# Side chains at a minibinder interface with head completion nuclease

Target, head completion nuclease: MRWLDNHPDVKKWNSEEVVIPYFSNADGKKRRYFMDFWVLWNNGKQFLFEVKPAKETRAPIRPSQMTTAAKKRYINEAYTWSVNHDKWKATVAFAQKNDIEFRLLTENSLKKLGWKG

Starting minibinder: SRRLRRLLAMSERAFRAYIDSFSPREQREYSSLLVRAIRFYTREGDYILAFRYADALLYLKKSIRARAA

Folding the sequences together gives this model.
């Protein structure tokens, strides 16, 4: 939040105001997804940002040992990633239609941009 | 469902080829079926079946992404 206010190249931004319709396979119906951030840069470029832990931005890794705990973890990760995939697919399509760029921000991405909390 | 049981009966190569041939309608239908199966078998405590359906769901999502690129 504060790094957006202090960033010299950011002209405007908002939070949870851009709404993306998508089909939720988990719910079997259309849902609305509120984008974490919309950012307008001084050069006129528009971005949509979603903040996620880095672990949630990649496909889960299949466990090598099939303990019950490892299976449960993989099952939960697969479900979470599938839900995010539905949202992100719709967001990419929305962004392309509107000439906006969609980016996933993780703790590593924010560090590279100078975010400290 | 019978469609999901058939999916699990396939060899790995057959399964991948079948998923990779899906229409957008089939991609949506199977995504929903797999998510629901994962939830159902997780609640039932059948982590073997839930795991197999989760594995299938992840491949389906990978296939959707690859074909959209």
């Amino acid at each position: 939040m504060r790094w957006l206010d202090n960033h010299p190249d950011v002209k405007k931004w908002n939070s949870e105001e851009v709404v993306i319709p998508y089909f939720s396979n988990a719910d079997g119906k259309k849902r609305r997804y509120f984008m974490d951030f919309w950012v307008l840069w001084n050069n006129g470029k528009q971005f949509l940002f979603e903040v996620k832990p880095a672990k949630e931005t990649r496909a889960p890794i299949r466990p090598s040992q099939m303990t019950t705990a490892a299976k449960k973890r993989y099952i939960n990760e697969a479900y979470t990633w599938s839900v995010n995939h539905d949202k992100w697919k719709a967001t990419v399509a929305f962004a392309q239609k509107n000439d906006i760029e969609f980016r996933l921000l993780t703790e590593n991405s924010l560090k590279k941009l100078g975010w400290k909390g | 469902s019978r469609r999901l049981r058939r999916l699990l009966a396939m060899s790995e190569r057959a399964f991948r080829a079948y998923i990779d041939s899906f229409s957008p309608r089939e991609q949506r239908e199977y995504s929903s079926l797999l998510v629901r199966a994962i939830r159902f078998y997780t609640r039932e405590g059948d982590y073997i079946l839930a795991f197999r359906y989760a594995d299938a769901l992840l491949y389906l999502k990978k296939s959707i992404r690859a074909r959209a690129a």

All structures and binding outcomes described here were predicted by computation, not measured.

## Binder helix 4 along the target surface

The first variant swapped Y to R at position 47, and computed binding went down sharply relative to the starting design. The tyrosine, near the beginning of binder helix 4, had rested against target T68, K72 and I75. With arginine, no reliable bound arrangement emerged. The swap probably removed a useful flat packing surface while bringing a positive charge close to a target lysine.

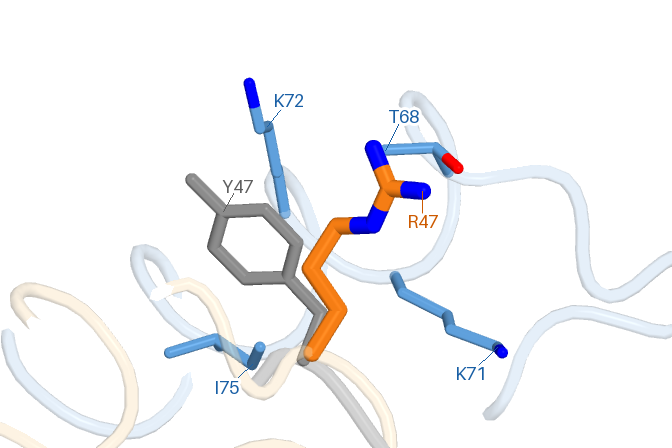
Y to R at position 47, overlaid on the earlier pose, with the old side chain in gray, the new one in orange and target T68, K71, K72 and I75 in blue. Throughout, dashed lines are the polar contacts of just the one model drawn; the text follows the consensus of the predictions, so the two can differ.

Swapping L to D at position 58, farther along the helix, was predicted to weaken binding greatly. Leucine had sat among target P60, Y74 and A78, and the aspartate variant could not be placed on the target with confidence. A carboxylate is costly to remove from water, and this largely nonpolar patch likely offered little in return.

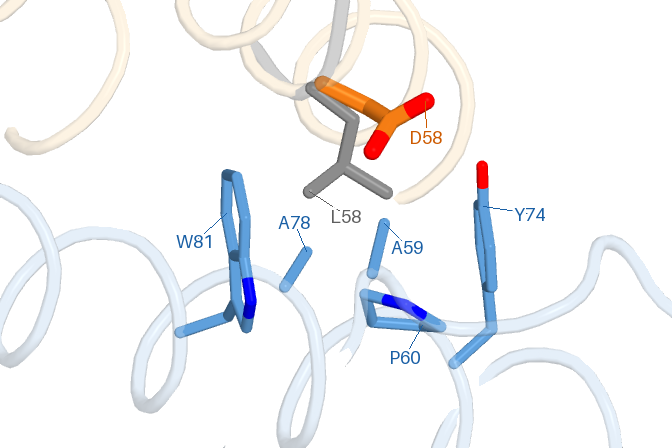
L to D at position 58, overlaid on the earlier pose, with target P60, Y74 and A78.

R to E at position 65, near the binder's C terminus, was computed to be favorable. Arginine had simply leaned against target H85, whereas glutamate kept that contact and added a hydrogen bond to it. A carboxylate readily accepts a hydrogen bond from a histidine ring, which may explain the gain. This variant became the running best.

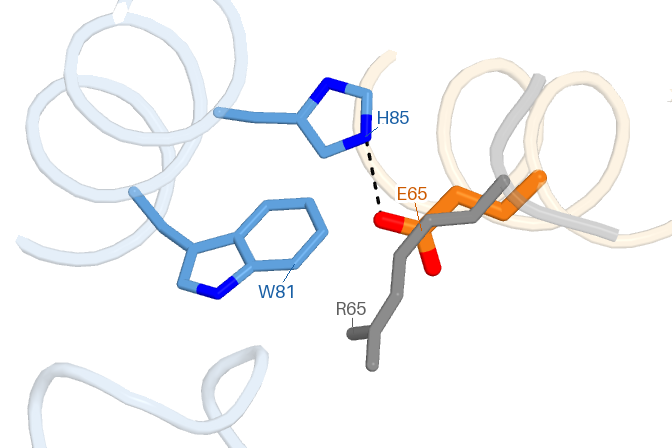
R to E at position 65, beside target W81 and H85.

With K to R at position 61, computed binding went down, so lysine stayed. It had touched target W81, S82 and H85 and formed a salt bridge with D86. Arginine preserved the bridge and the W81 contact and hydrogen-bonded to S82, but lost touch with H85. Its broad guanidinium group may have fitted less well than lysine's slender tip, despite the identical charge.

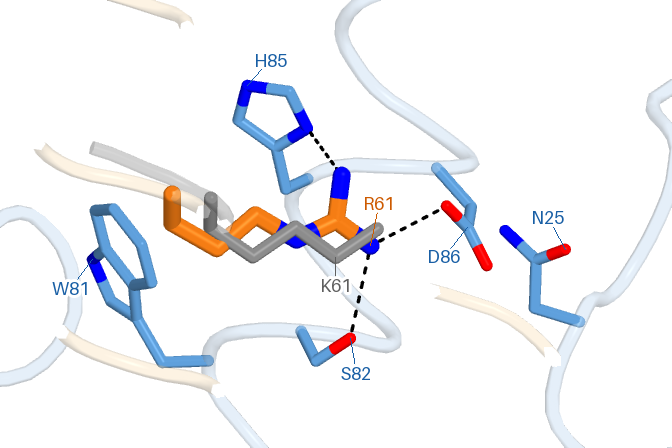
K to R at position 61, among target W81, S82, H85 and D86.

## The patch around target P60, R62 and Y74

The swap of D to I at position 55, in the middle of helix 4, was predicted to be strongly unfavorable. Aspartate had lain against target R62, forming a salt bridge with it and a hydrogen bond with Y74. Isoleucine's side chain can make neither bond, and the variant yielded no trustworthy complex, perhaps because those polar target groups were left facing hydrocarbon.

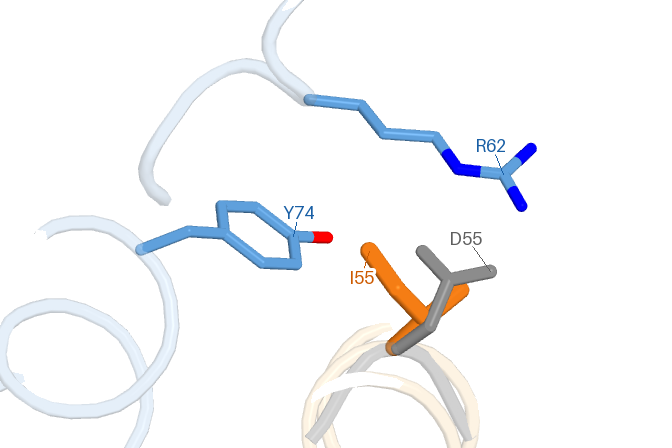
D to I at position 55, overlaid on the earlier pose, with target R62 and Y74.

D to F at position 55 also sent computed binding far down. The binder's placement again became uncertain, so no new contacts could be described. Aromatic rings can stack against arginine or tyrosine, but here a ring apparently could not replace a polar partner for target R62 and Y74. The running best kept aspartate.

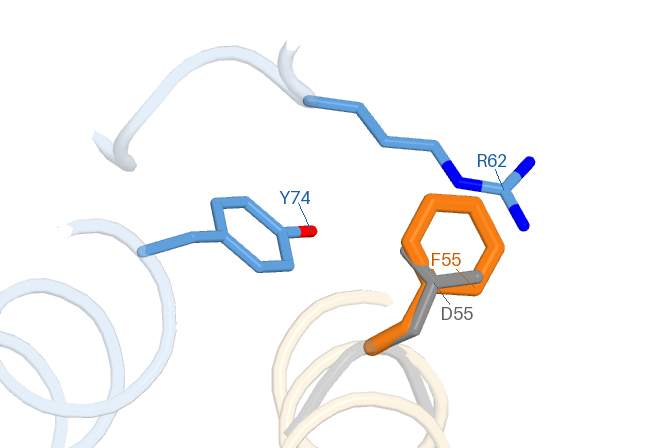
D to F at position 55, overlaid on the earlier pose, with target R62 and Y74.

The next variant combined I to D at position 48 with L to V at position 58, and was predicted to strengthen binding. Isoleucine had only grazed target K71, whereas aspartate formed a salt bridge with it. Valine kept leucine's contacts with target P60 and A78 but gave up Y74 and W81, while binder A54 and D55 gained packing against Y74. The new charge pair, a closer fit around the smaller side chain, or both could have been responsible, since neither swap was tested alone. Both entered the running best.

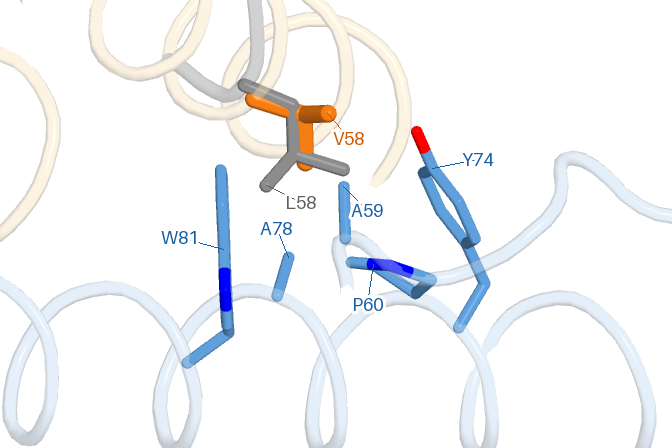
L to V at position 58, with target P60, Y74, A78 and W81.

Computed binding dropped steeply with V to W at position 58, and valine was retained. Tryptophan still touched target P60 and reached A59 and W81, but lost A78. Elsewhere, binder A54 parted from target Y74, and binder E65 lost its hydrogen bond and packing with target H85. The bulky indole plausibly nudged the helix out of place, disturbing contacts as far as two turns away.

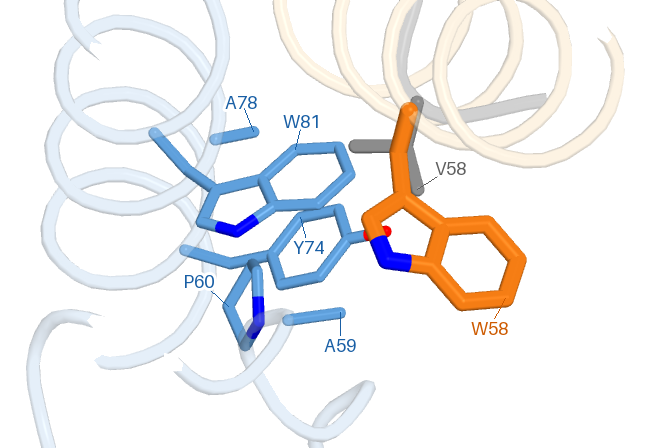
V to W at position 58, with target A59, P60, A78 and W81.

## Binder helix 3 and the surface around target Y79

V to Y at position 35, in helix 3, was predicted to strengthen binding and gave the new running best. Valine had reached only target A26 and Y79. Tyrosine also covered N25, S82 and V83, and hydrogen-bonded to D86 and the backbone of S82 and V83. In addition, binder I38 met target Y79 and binder E12 formed a salt bridge with target R62, although helix 4 lost some packing against target Y74 and H85. The ring probably filled space between the target's loop and helix that valine had left open.

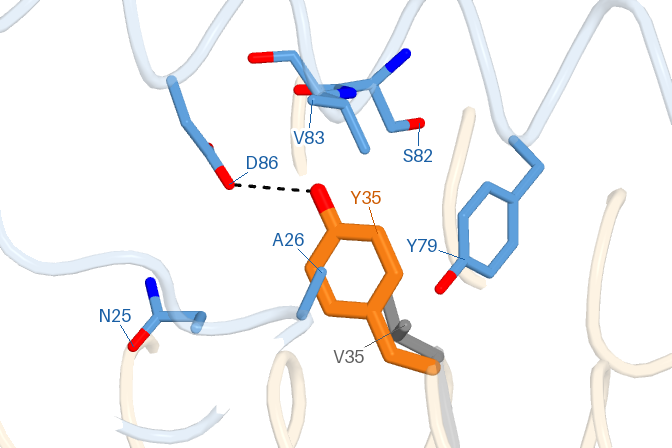
V to Y at position 35, with target N25, A26, Y79, S82, V83 and D86.

## The first half of helix 4 and the adjoining loop

F to M at position 51 left computed binding about the same, and the running best stood. Phenylalanine had nestled among target P63, M66, K71, Y74 and I75, and methionine reached all but P63. Binder E12 lost its salt bridge to target R62, but binder R16 also moved away from that like charge. A flexible hydrophobic chain seemed an adequate substitute for the ring.

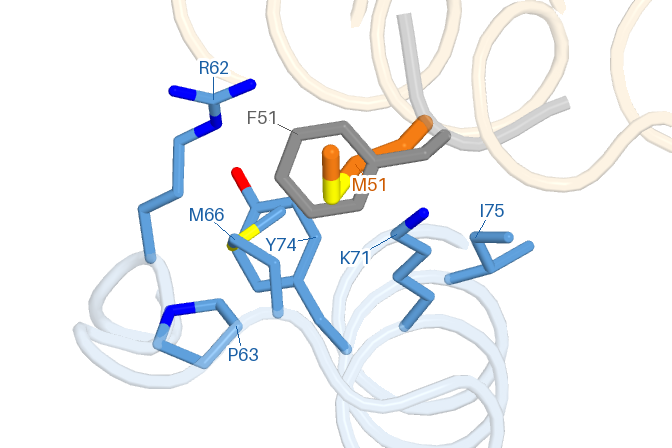
F to M at position 51, with target P63, M66, K71, Y74 and I75.

The variant with F to L at position 51 was computed to be neutral as well. Leucine held on to target M66, Y74 and I75, trading P63 and K71 for R62. Taken with methionine, it suggested that this site needed nonpolar bulk more than aromaticity. Phenylalanine remained in place.

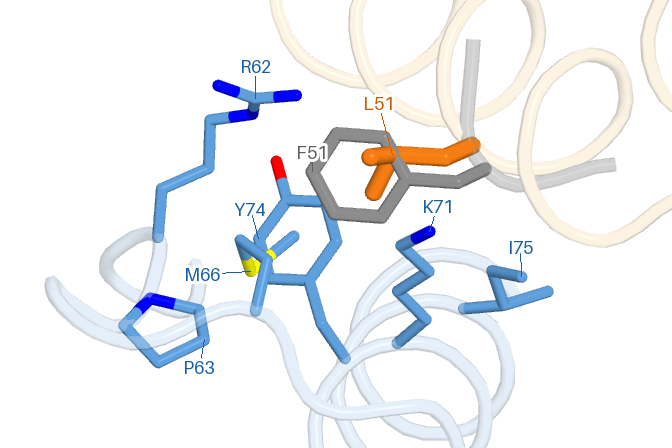
F to L at position 51, with target R62, M66, Y74 and I75.

Swapping D to N at position 46 made no appreciable difference to predicted binding and was not carried forward. In this loop just before helix 4, neither side chain made a lasting contact with the target, which probably explains why removing the charge mattered so little.

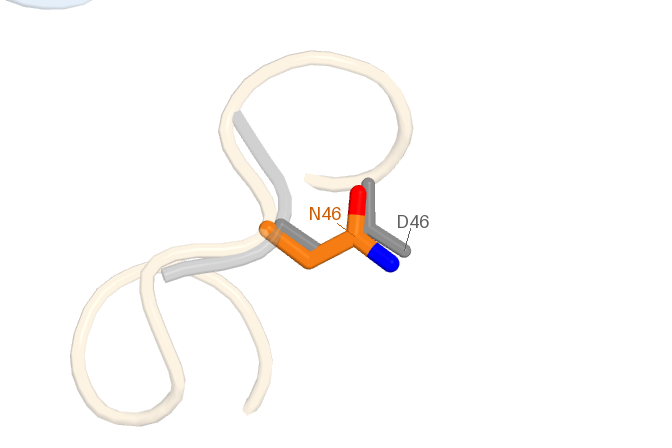
D to N at position 46, with no target residue near enough to be drawn.

For D to E at position 55, computed binding held roughly level, and aspartate stayed. The longer glutamate preserved the salt bridge with target R62 and rested against Y74 instead of hydrogen-bonding to it. That hydrogen bond therefore appeared dispensable, at least while a polar group still faced R62.

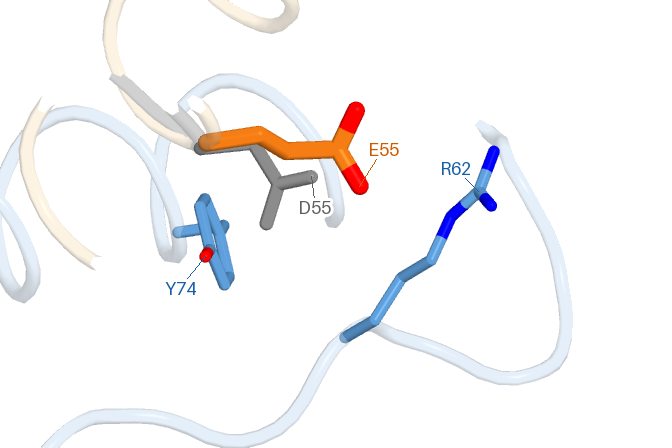
D to E at position 55, beside target R62 and Y74.

## The contact faces of helices 3 and 4

Y to K at position 35 was computed to be highly unfavorable and was set aside. Lysine formed a salt bridge with target D86 and a hydrogen bond with S82, yet no longer touched N25 or V83. Binder R39 also lost its hydrogen bonds to target Y79 and the A26 backbone. An added charge pair apparently could not make up for the ring's broad packing and the neighboring contacts it may have supported.

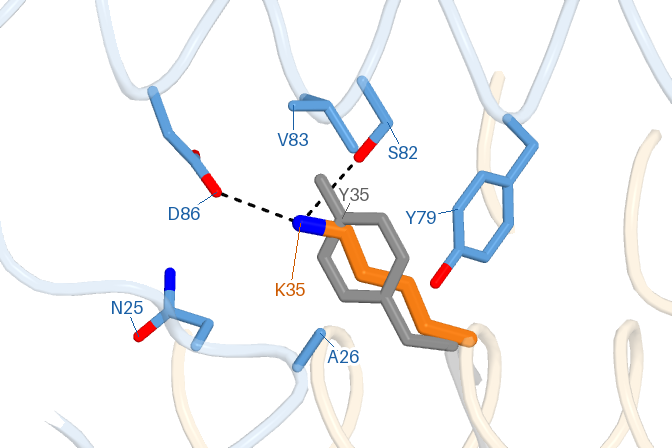
Y to K at position 35, with target N25, A26, Y79, S82, V83 and D86.

Predicted binding was essentially unchanged by D to N at position 55, so the running best stayed as it was. Asparagine lacked the salt bridge but still lay against target R62 and hydrogen-bonded to Y74. Because aspartate, glutamate and asparagine were all tolerated, while isoleucine and phenylalanine were not, polarity seemed to matter more here than negative charge.

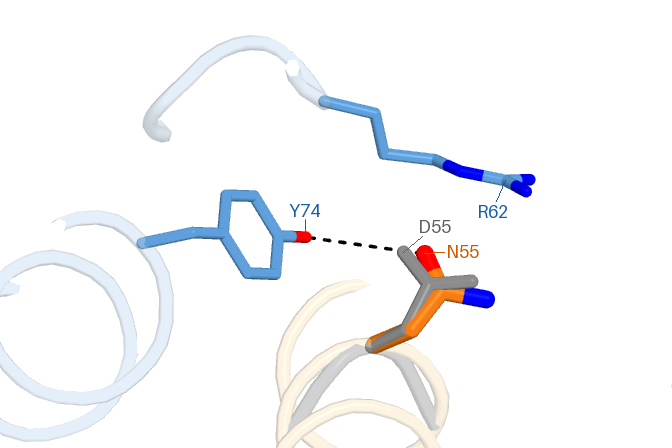
D to N at position 55, beside target R62 and Y74.

Y to F at position 35 was predicted to bind about as well as the running best, which kept tyrosine. Phenylalanine covered the same target residues, N25, A26, Y79, S82 and V83, without any of tyrosine's hydrogen bonds. Since the two differ only by a hydroxyl, this comparison pointed to ring packing as the main source of the earlier gain over valine.

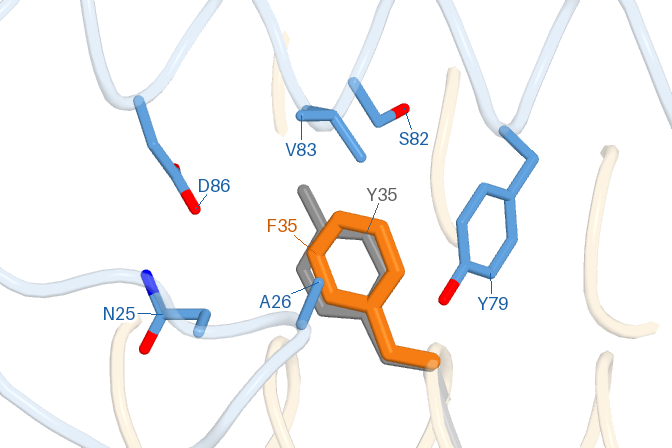
Y to F at position 35, with target N25, A26, Y79, S82, V83 and D86.

A to S at position 50, in helix 4, had little effect on computed binding and was not adopted. Both small side chains touched target I75. Serine's hydroxyl seemed to be accommodated without finding a hydrogen-bonding partner on the target.

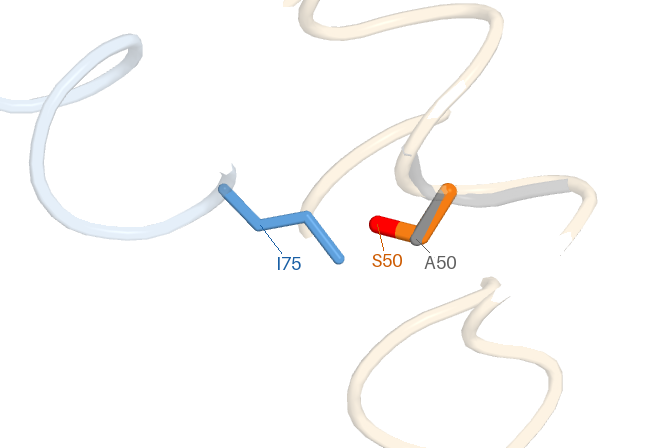
A to S at position 50, next to target I75.

## The interface as a whole

The best design overall carried V to Y at position 35, I to D at position 48, L to V at position 58 and R to E at position 65. It was predicted to bind far more strongly than the starting design, through a confidently modelled interface.

Its sequence: SRRLRRLLAMSERAFRAYIDSFSPREQREYSSLLYRAIRFYTREGDYDLAFRYADALVYLKKSIEARAA

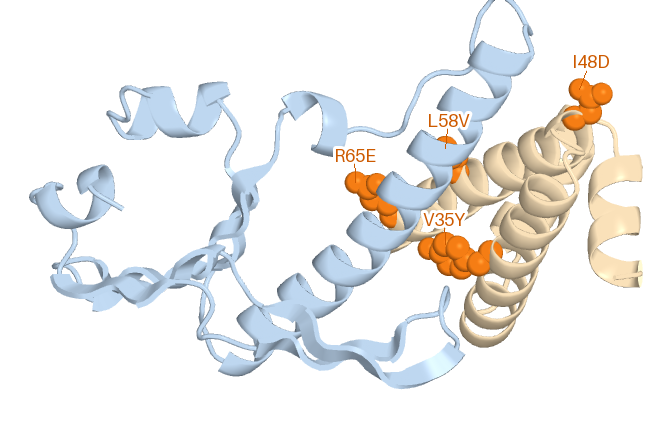
The whole final complex, with the target in pale blue, the binder in pale orange and the side chains that differ from the start as orange spheres.

On binder helix 3, the predictions favored an aromatic ring at position 35, either tyrosine or phenylalanine, spanning from target N25 and A26 to Y79, S82 and V83. On helix 4, they favored covering target I75 with tyrosine at 47 and a sizeable hydrophobic residue at 51, with either alanine or serine at 50. Position 58 was best served by a modest aliphatic side chain against target P60 and A78.

Around this packing, the predictions favored a polar residue at 55 facing target R62 and Y74, lysine at 61 beside target D86, and glutamate at 65 beside target H85. Aspartate at 48, opposite target K71, was favorable in combination with valine at 58. The choices to avoid, by the same predictions, were lysine at 35, arginine at 47, hydrophobic side chains at 55, an acidic or very bulky residue at 58 and, less severely, arginine at 61.